# Substitutions in an antibody against acylphosphatase

The target is an acylphosphatase from the Bacteroidota/Chlorobiota group.

Target sequence: MDELARAEFIVMGHVQGVGFRYFVYQNAVMLNLKGYVSNLMNGNVQVVVEGPKDAIEQLRKKLNQGPLHSYVQSIEFTYLDYKNEFDGFSIK

Starting antibody Fv, with each chain numbered sequentially: VH: QVQLLQSGAELVRPGSSVKISCKASGYTFTDYLMHWVKQRPGQGLEWIGQINPGNGNTHYNGNFRDKATLTADKSSSTAYMHLSSLTSEDSAVYFCARFPSGKTPEFYWGQGTLVTVSA VL: DIQMTQSPASLSVSVGETVTITCRASENIDNDLIWYQQKQGKSPQLLVYAASYLADGVPSRFSGSGSGTQYSLKINSLQSEDFGSYYCQHLSSPPFTFGAGTKLEIK

Structure prediction before any mutation:
């Protein structure tokens, strides 16, 4: 199940100002995923990733945990068409 | 308990190279990024770069791209930093560190390795 | 690259006084800020993470605050064991740079 995929996560809850972007960055880099994480103006966190589908699913599990002072109320997860758009993983 | 144990002090000549080790214990070595930090005497801290010990991928501070090379040996749970073409500017204490990736804000630092570059 | 401007560079103060150390980031780091204490000859020790949360075992006389580009570490009722150096570091985007440090000396 090493099919390459693209996915978007919209993470909702108390997720900004709690170290969430670094939490995503380290876990994505450890899973050899490419893409980015960004704080949205509405208080949500956006994560866009490309890589092996099984690695994306592992990241999905990690995002539900979040760092200590976060509260993840919900995650909107969407598979998208793979574009091979990214050279690495960045925090925006 | 997590421990990062670094190799001992090095006294080296200009133009030579040195390889510093950082042996990890008390956790799964390949689950966490390893970071490296430089501190010159009486100076602040500089982030050198990071390595993913599972696959060897690195990210360097641009100031260190031609100076430092990070590697990791999974079988011995040891990260390495190779410093090349040494000058007096490279005399410093070098730390390895593990930054948090899980729920808790756990930062672990090695004890530091003093490198002295002397003619 | 994000630059961290830390001030003051040094302070000489008495036990019992209140100290404030500041770090300014060159761009918004959205509370991805760490404060460390470093004793001479030792590795850095975590004081504050995510700008305002105290690490386990850190005395309540320490507090962190700030948002956006402006952050502070406050030490109330300074104790003799608080001397040493203090550094901020951001974890917003690599390179994960540090402030230049503040050396705190006890009179």
């Amino acid at each position: 199940m090493d099919e390459l995929a693209r996915a978007e996560f919209i993470v909702m809850g108390h997720v900004q100002g709690v170290g969430f972007r670094y939490f995503v960055y380290q876990n994505a880099v450890m899973l050899n995923l490419k893409g980015y994480v960004s704080n949205l103006m509405n208080g949500n966190v956006q994560v866009v990733v490309e890589g092996p589908k099984d690695a994306i699913e592992q990241l999905r599990k990690k995002l539900n945990q979040g760092p200590l002072h976060s509260y993840v109320q919900s995650i909107e997860f969407t598979y998208l068409d793979y574009k091979n758009e990214f050279d690495g993983f960045s925090i925006k | 308990q997590v421990q990062l144990l670094q190799s001992g002090a090095e006294l080296v000549r200009p133009g030579s190279s040195v390889k510093i080790s950082c042996k990890a214990s008390g956790y799964t070595f390949t689950d966490y990024l390893m970071h490296w930090v430089k501190q010159r005497p009486g100076q602040g801290l500089e982030w050198i770069g990071q390595i993913n010990p599972g696959n060897g991928n690195t990210h360097y501070n641009g100031n260190f791209r031609d100076k430092a090379t990070l590697t990791a040996d999974k079988s011995s749970s040891t990260a390495y930093m190779h410093l090349s073409s040494l000058t007096s500017e490279d005399s410093a204490v070098y730390f390895c560190a593990r930054f948090p990736s899980g729920k808790t804000p756990e930062f672990y630092w090695g004890q530091g390795t003093l490198v002295t570059v002397s003619a | 690259d994000i630059q961290m401007t830390q001030s003051p560079a040094s302070l000489s103060v008495s036990v019992g006084e209140t100290v404030t150390i500041t770090c300014r980031a060159s761009e918004n780091i959205d509370n991805d800020l760490i404060w460390y204490q470093q004793k001479q000859g030792k590795s850095p020790q975590l004081l504050v993470y995510a700008a305002s949360y105290l690490a386990d075992g850190v005395p309540s006389r320490f507090s962190g605050s700030g948002s956006g580009t402006q952050y502070s570490l406050k030490i109330n009722s300074l104790q003799s064991e608080d001397f040493g150096s203090y550094y901020c570091q951001h974890l917003s985007s690599p390179p994960f740079t540090f402030g230049a440090g503040t050396k705190l000396e006890i009179k």

None of these antibodies has been made or assayed, so every structure and binding effect is a prediction.

## 1. Heavy-chain Ser101Asp

This substitution in CDR-H3 leaves predicted affinity about the same. Serine hydrogen-bonds to the target's Gln26. Aspartate loses that bond but still rests against Gln26 and keeps the backbone bond to the target's Asn27, so the serine hydroxyl seems dispensable. The starting design stays.

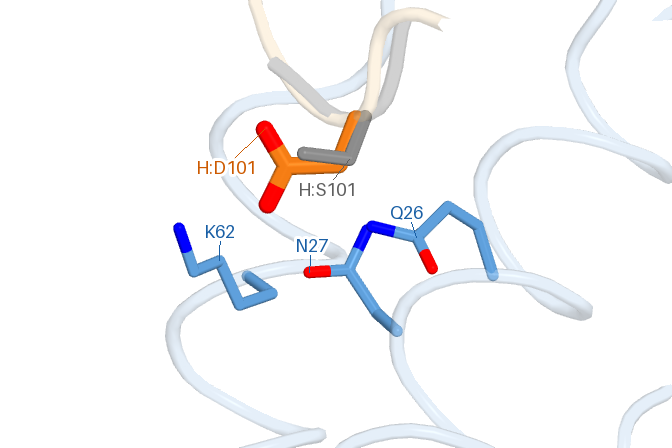
Heavy-chain Ser101Asp near target Gln26, Asn27 and Lys62, with the old side chain gray, the new one orange and target residues blue. These views use one predicted model apiece and draw its polar contacts as dashes; some don't hold up in repeat predictions, and the text doesn't count them.

## 2. Heavy-chain Leu33Phe

With phenylalanine at this CDR-H1 position, the mutant ranks far worse. Leucine lies against Gln26, Val29 and Met30 on a target helix. The larger, stiffer ring may not fit in these surroundings, but the complex cannot be modelled reliably enough to tell. Leucine is retained.

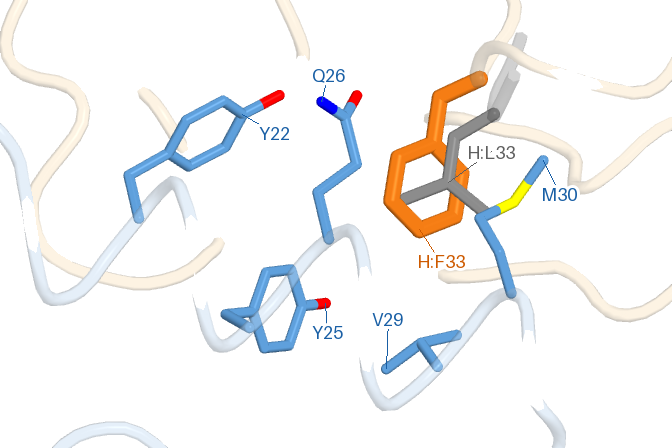
Heavy-chain Leu33Phe with target Tyr22, Tyr25, Gln26, Val29 and Met30.

## 3. Heavy-chain Pro100Phe

Predicted affinity hardly moves with this CDR-H3 substitution. Proline only grazes the target's Tyr22 and Gln26, whereas phenylalanine reaches its Gly19 and Pro67. However, heavy-chain Leu33 lets go of target Val29, and heavy-chain Ser101 loses its backbone bond to target Asn27. Gains and losses may cancel, and the mutant is not kept.

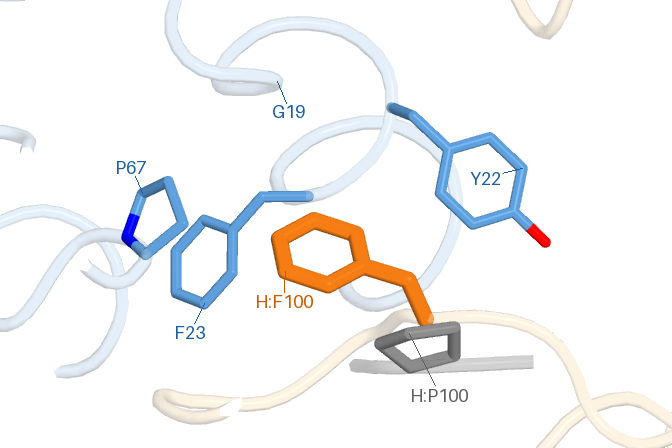
Heavy-chain Pro100Phe with target Gly19, Tyr22, Phe23 and Pro67.

## 4. Heavy-chain Asn52Met and Ser101Leu

Together, these substitutions come out ahead in the prediction. In CDR-H2, Met52 gives up asparagine's hydrogen bond to the backbone of target Val29 and lies against both Val29 and Met30. Leu101 likewise trades hydrogen bonds for nonpolar contact, reaching target Phe23. Heavy-chain Leu33 shifts from target Val29 and Met30 toward Tyr25.

Covering the helix's greasy side chains plausibly helps, though neither substitution can be credited alone. This becomes the best design so far.

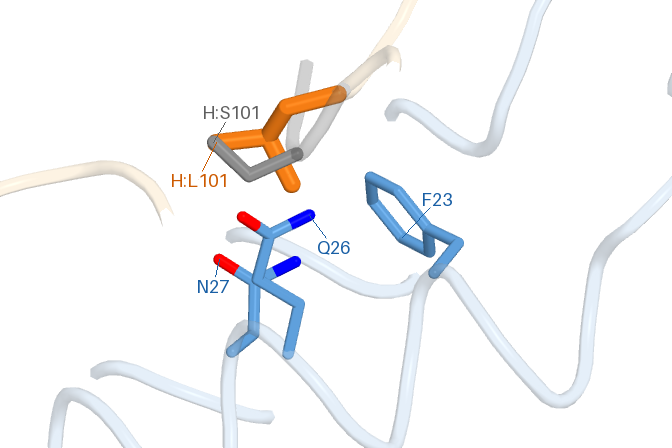
Heavy-chain Ser101Leu with target Phe23, Gln26 and Asn27.

## 5. Heavy-chain Asp31Gly and His35Asn

Predicted affinity decreases sharply for this CDR-H1 pair. Glycine removes most of Asp31's contact with target Met30, and the shorter asparagine does not reproduce His35's hydrogen bond to target Tyr22. Heavy-chain Leu33 also slips back toward target Val29 and Met30. Either substitution could be responsible, and both are dropped.

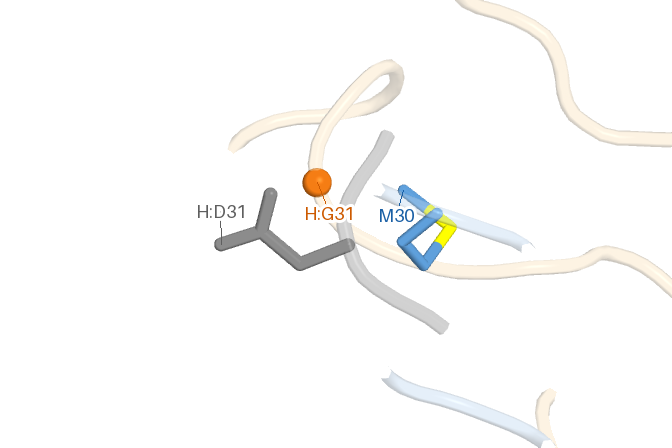
Heavy-chain Asp31Gly beside target Met30.

## 6. Heavy-chain Lys103Arg

The arginine mutant ranks worse than the best design so far. From CDR-H3, lysine hydrogen-bonds to the backbone of target Gln65 and Pro67. Arginine keeps those bonds, adds one to Gly66 and touches Leu68. The contacts do not explain the decline, a reminder that a busier interface need not be a better one. Lysine stays.

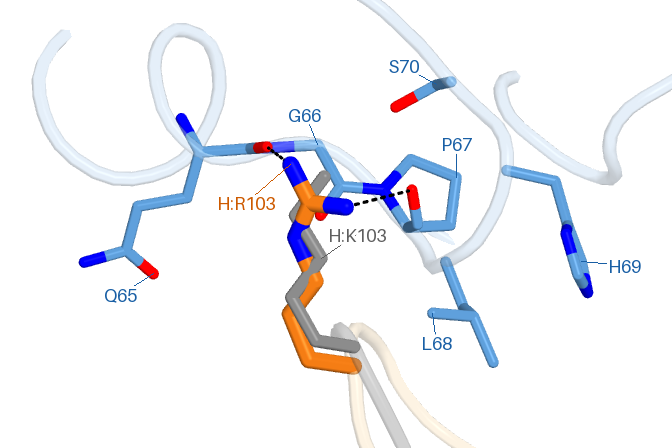
Heavy-chain Lys103Arg along the target stretch from Gln65 to Ser70.

## 7. Heavy-chain Leu33Phe

Made in the design carrying Met52 and Leu101, this substitution increases predicted affinity. Leucine touches the target's Tyr25 and Gln26. Phenylalanine keeps both, along with the backbone bond to Gln26, and extends to Tyr22 and Val29, giving it aromatic and aliphatic partners.

The same substitution fared badly in mutant 2. The repositioning of residue 33 in mutant 4 may have made room for the ring. Phe33 is carried forward.

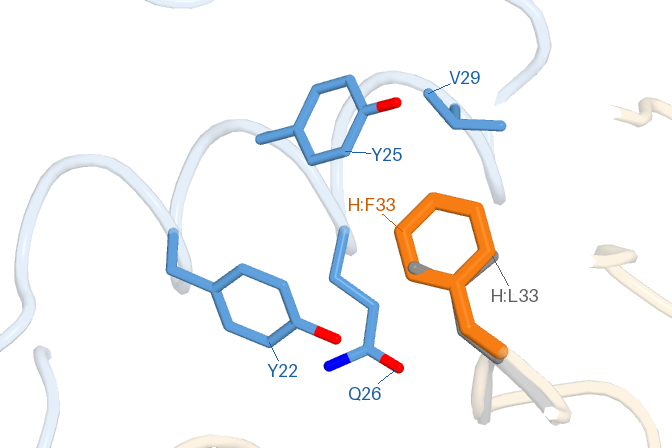
Heavy-chain Leu33Phe among target Tyr22, Tyr25, Gln26 and Val29.

## 8. Heavy-chain Gln50Thr and Lys103Val

This mutant comes out behind in the prediction. In CDR-H2, threonine appears too short to make Gln50's hydrogen bond to target Tyr25. Valine cannot form lysine's side-chain bonds to the backbone of target Gln65 and Pro67, and touches Gly19 instead. Lost polar contacts are a plausible cause, although the two effects cannot be separated. Neither substitution is kept.

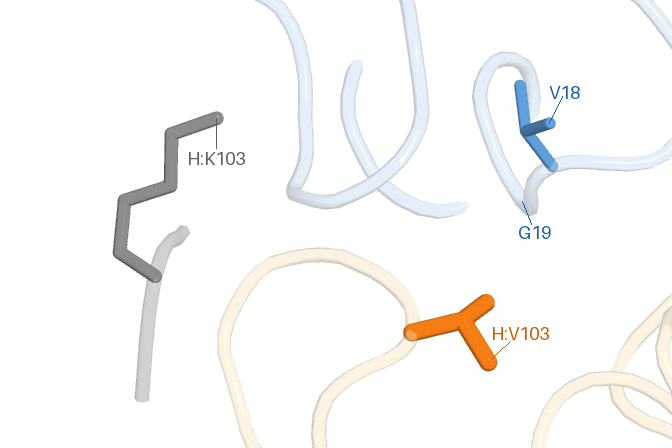
Heavy-chain Lys103Val near target Val18 and Gly19, with the old binder laid onto the new pose.

## 9. Heavy-chain Gly102Phe and Pro105Gly

Predicted affinity is higher with these two CDR-H3 substitutions. Phe102 preserves glycine's backbone-to-backbone hydrogen bond with target Leu68 and adds a ring against target Phe23, which heavy-chain Leu101 now leaves. Gly105 gives up proline's contact with Leu68, while heavy-chain Tyr32 gains one with target Gln26.

The aromatic pairing may help, as may a more flexible loop. Both substitutions enter the best design so far.

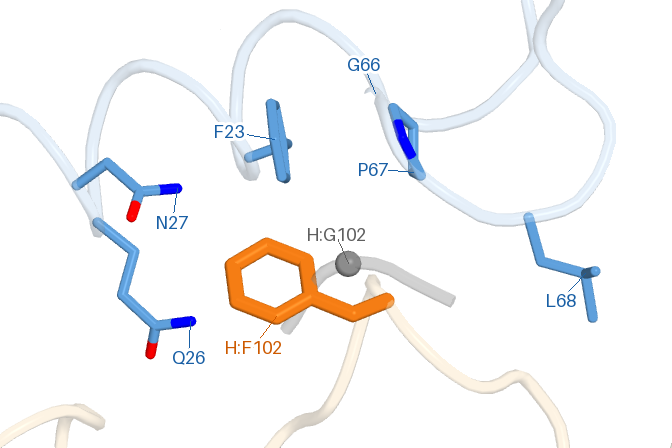
Heavy-chain Gly102Phe with target Phe23, Gln26, Asn27 and Gly66 to Leu68.

## 10. Heavy-chain Phe33Arg and Thr104Ser

The pair ranks far worse. Phe33 sits against the target's Tyr25, Gln26 and Val29, while Thr104 in CDR-H3 only brushes its Leu68. A charged arginine on that largely nonpolar patch is the likelier problem, but the mutant yields no trustworthy structure to check. Both substitutions are discarded.

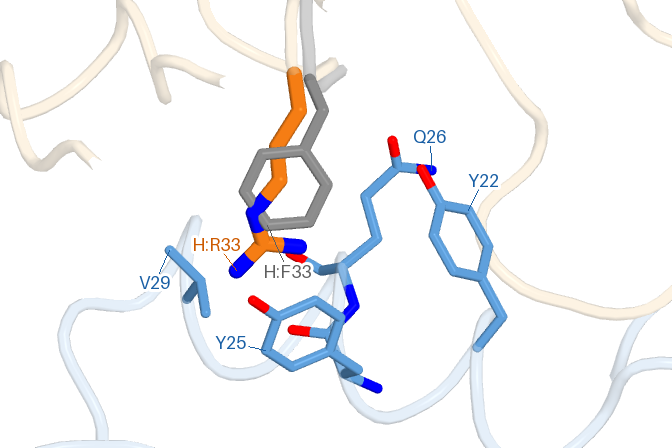
Heavy-chain Phe33Arg with target Tyr22, Tyr25, Gln26 and Val29, the mutant laid onto the earlier design's pose.

## 11. Heavy-chain Leu101Asp

Predicted affinity increases with aspartate here. Neither side chain makes lasting contact with the target, so contacts offer no explanation. One possibility is that, since mutant 9, this position faces water, where a charge is more comfortable than leucine. That would fit mutant 1, where aspartate still touched the target and brought no gain over serine. Asp101 is carried forward.

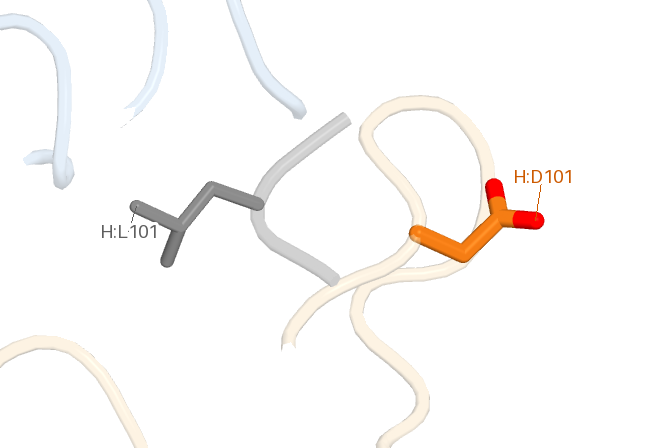
Heavy-chain Leu101Asp, with the old binder laid onto the new pose and no target residue close enough to draw.

## 12. Heavy-chain Phe33Ile and light-chain Ala50Lys

This combination falls far behind in the prediction. Of the target residues that Phe33 touches, isoleucine keeps only Val29, and heavy-chain His35 loses its bond to target Tyr22. In CDR-L2, Lys50 exchanges alanine's contact with target Val18 for a hydrogen bond to the backbone of Leu68. The thinner packing along the helix looks costly, though lysine may share the blame. The mutant is set aside.

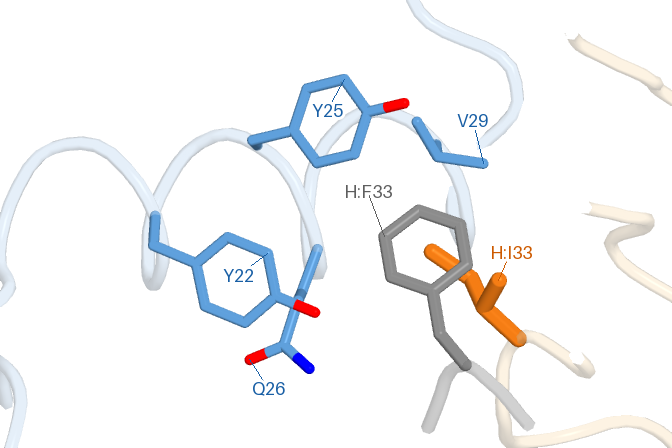
Heavy-chain Phe33Ile facing target Tyr22, Tyr25, Gln26 and Val29.

## 13. Light-chain Asp32Gly and Leu91Lys

Predicted affinity is much lower for this mutant. Glycine in CDR-L1 abolishes Asp32's salt bridge with target Arg21. In CDR-L3, lysine lies against target Tyr22, which leucine only skimmed. Removing a negative charge and adding a positive one near an arginine is probably unfavorable, and several heavy-chain contacts with target Tyr22 and Gln26 also disappear. Neither substitution stays.

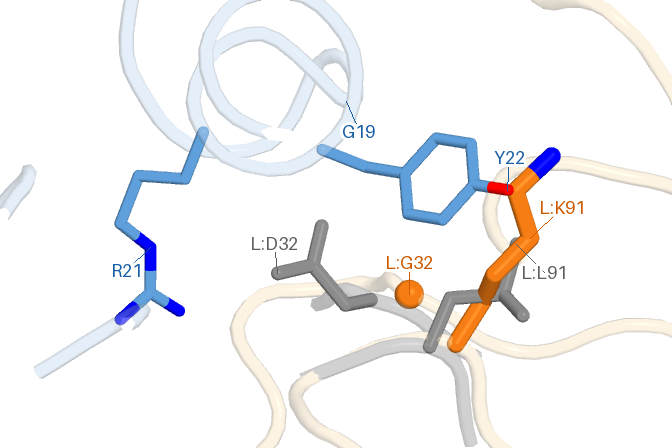
Light-chain Asp32Gly and Leu91Lys with target Gly19, Arg21 and Tyr22.

## 14. Light-chain Asp30Trp

This CDR-L1 mutant ranks about level with the best design so far. Aspartate forms a salt bridge with target Arg21 and a hydrogen bond to Asn39. Tryptophan loses both, and light-chain Ile29 loses its backbone bond to Arg21. The broad ring rests against those same target residues, however, which may compensate. Aspartate is retained.

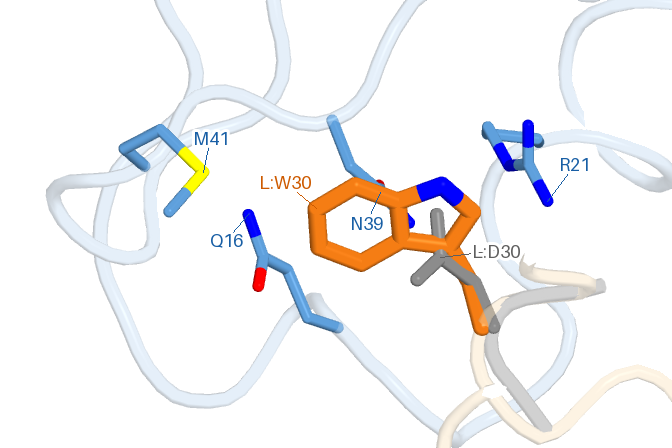
Light-chain Asp30Trp with target Gln16, Arg21, Asn39 and Met41.

## 15. Heavy-chain Phe33Tyr

Adding a hydroxyl to this ring decreases predicted affinity steeply. Tyrosine still touches the target's Tyr25, Gln26 and Val29 but no longer Tyr22, and heavy-chain Asn55 loses its bond to the backbone of target Met30. The hydroxyl gains no hydrogen bond to the target, suggesting a snug site with little tolerance for extra polar bulk. Phenylalanine stays.

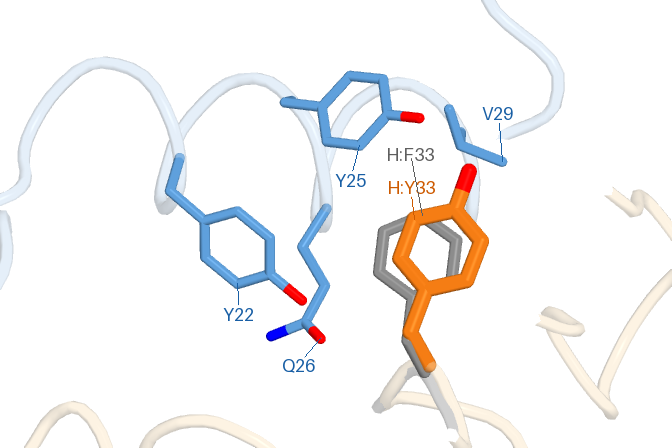
Heavy-chain Phe33Tyr beside target Tyr22, Tyr25, Gln26 and Val29.

## 16. Heavy-chain Phe33Tyr and Lys103Trp

These substitutions together rank far worse. Phe33 is well seated on the target helix, whereas Lys103 by now makes only glancing contact with target Leu68. The mutant's placement is too uncertain to read new contacts from. Tyr33 alone causes a large drop, so little can be concluded about tryptophan. Both are dropped.

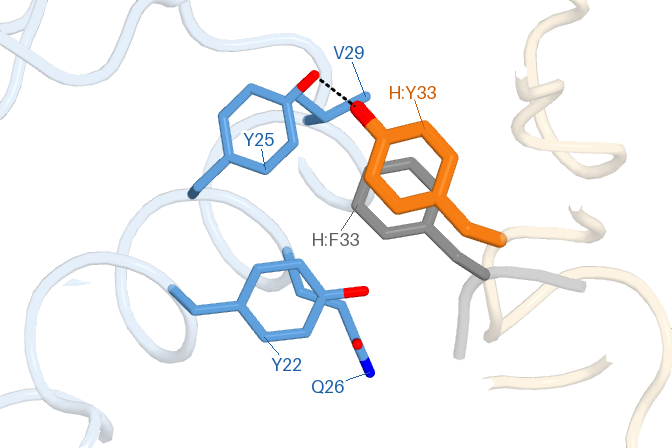
Heavy-chain Phe33Tyr, from the double mutant, with target Tyr22, Tyr25, Gln26 and Val29.

## 17. Heavy-chain Tyr32Lys and light-chain Asp30Gly

Predicted affinity is lower with this pair. Lys32 in CDR-H1 touches target Gln26, as tyrosine did. Gly30 loses aspartate's interactions with target Arg21 and Asn39 and, unlike tryptophan, offers no surface in return. Heavy-chain Phe33 and Phe102 also lose target Tyr22 and Phe23, respectively, so the cost could come from either chain. The mutant is not kept.

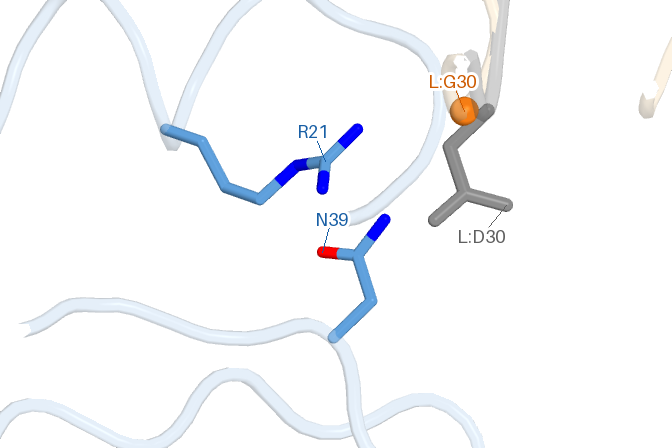
Light-chain Asp30Gly near target Arg21 and Asn39.

## 18. Heavy-chain Phe102Leu and light-chain Tyr53Ile

Replacing these two aromatic residues puts the mutant behind in the prediction. Leu102 keeps the backbone bond to target Leu68, but touches Gly19 in place of Tyr22, Phe23 and Pro67. In CDR-L2, Ile53 retains target His69 and loses Val18. Smaller branched side chains seem to cover these surfaces less well, though their separate costs are unknown. Both rings stay.

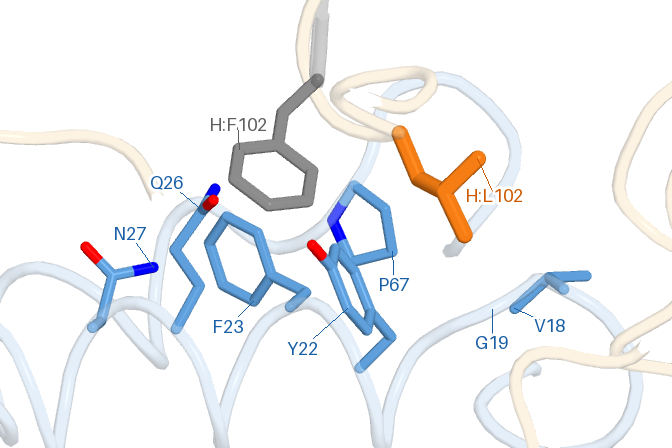
Heavy-chain Phe102Leu with target Val18, Gly19, Tyr22, Phe23, Gln26, Asn27 and Pro67.

## The final design and what the target wants

The best design overall is mutant 11, which carries heavy-chain Leu33Phe, Asn52Met, Ser101Asp, Gly102Phe and Pro105Gly. Its predicted affinity is far higher than that of the starting antibody, and its interface is modelled with confidence.

Final sequence: VH: QVQLLQSGAELVRPGSSVKISCKASGYTFTDYFMHWVKQRPGQGLEWIGQIMPGNGNTHYNGNFRDKATLTADKSSSTAYMHLSSLTSEDSAVYFCARFPDFKTGEFYWGQGTLVTVSA VL: DIQMTQSPASLSVSVGETVTITCRASENIDNDLIWYQQKQGKSPQLLVYAASYLADGVPSRFSGSGSGTQYSLKINSLQSEDFGSYYCQHLSSPPFTFGAGTKLEIK

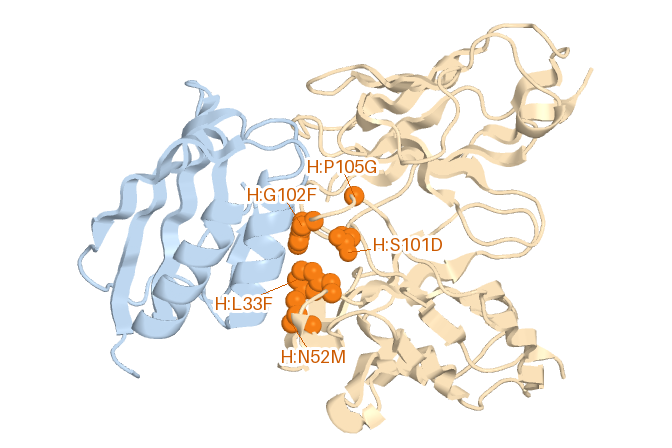
The final complex, with the target pale blue, the binder pale orange and side chains that differ from the start shown as orange spheres.

The predictions favor close nonpolar packing on the target helix that carries Tyr22, Phe23, Tyr25, Gln26, Val29 and Met30. Heavy-chain position 33 does best with phenylalanine, provided its surroundings accommodate the ring. Methionine at heavy-chain 52 covers target Val29 and Met30, and phenylalanine at heavy-chain 102 meets target Tyr22, Phe23 and Pro67, although each arrived with a second substitution. Heavy-chain 101, once out of contact, prefers aspartate to leucine.

The favored designs also keep polar partners for the target's tyrosines, with heavy-chain His35 bonding to Tyr22 and Gln50 to Tyr25. Light-chain Asp32 pairs with target Arg21, while light-chain 30 accepts either aspartate or tryptophan. Light-chain Tyr49 and Tyr53 cover target His69.

The clearest substitution to avoid is tyrosine at heavy-chain 33, and arginine at heavy-chain 103 also ranks worse on its own. On the weaker evidence of paired substitutions, the predictions also disfavor arginine or isoleucine at heavy-chain 33, shortening the hydrogen-bonding side chains, giving up the rings at heavy-chain 102 and light-chain 53, and stripping negative charge from around target Arg21 without adding contact in its place.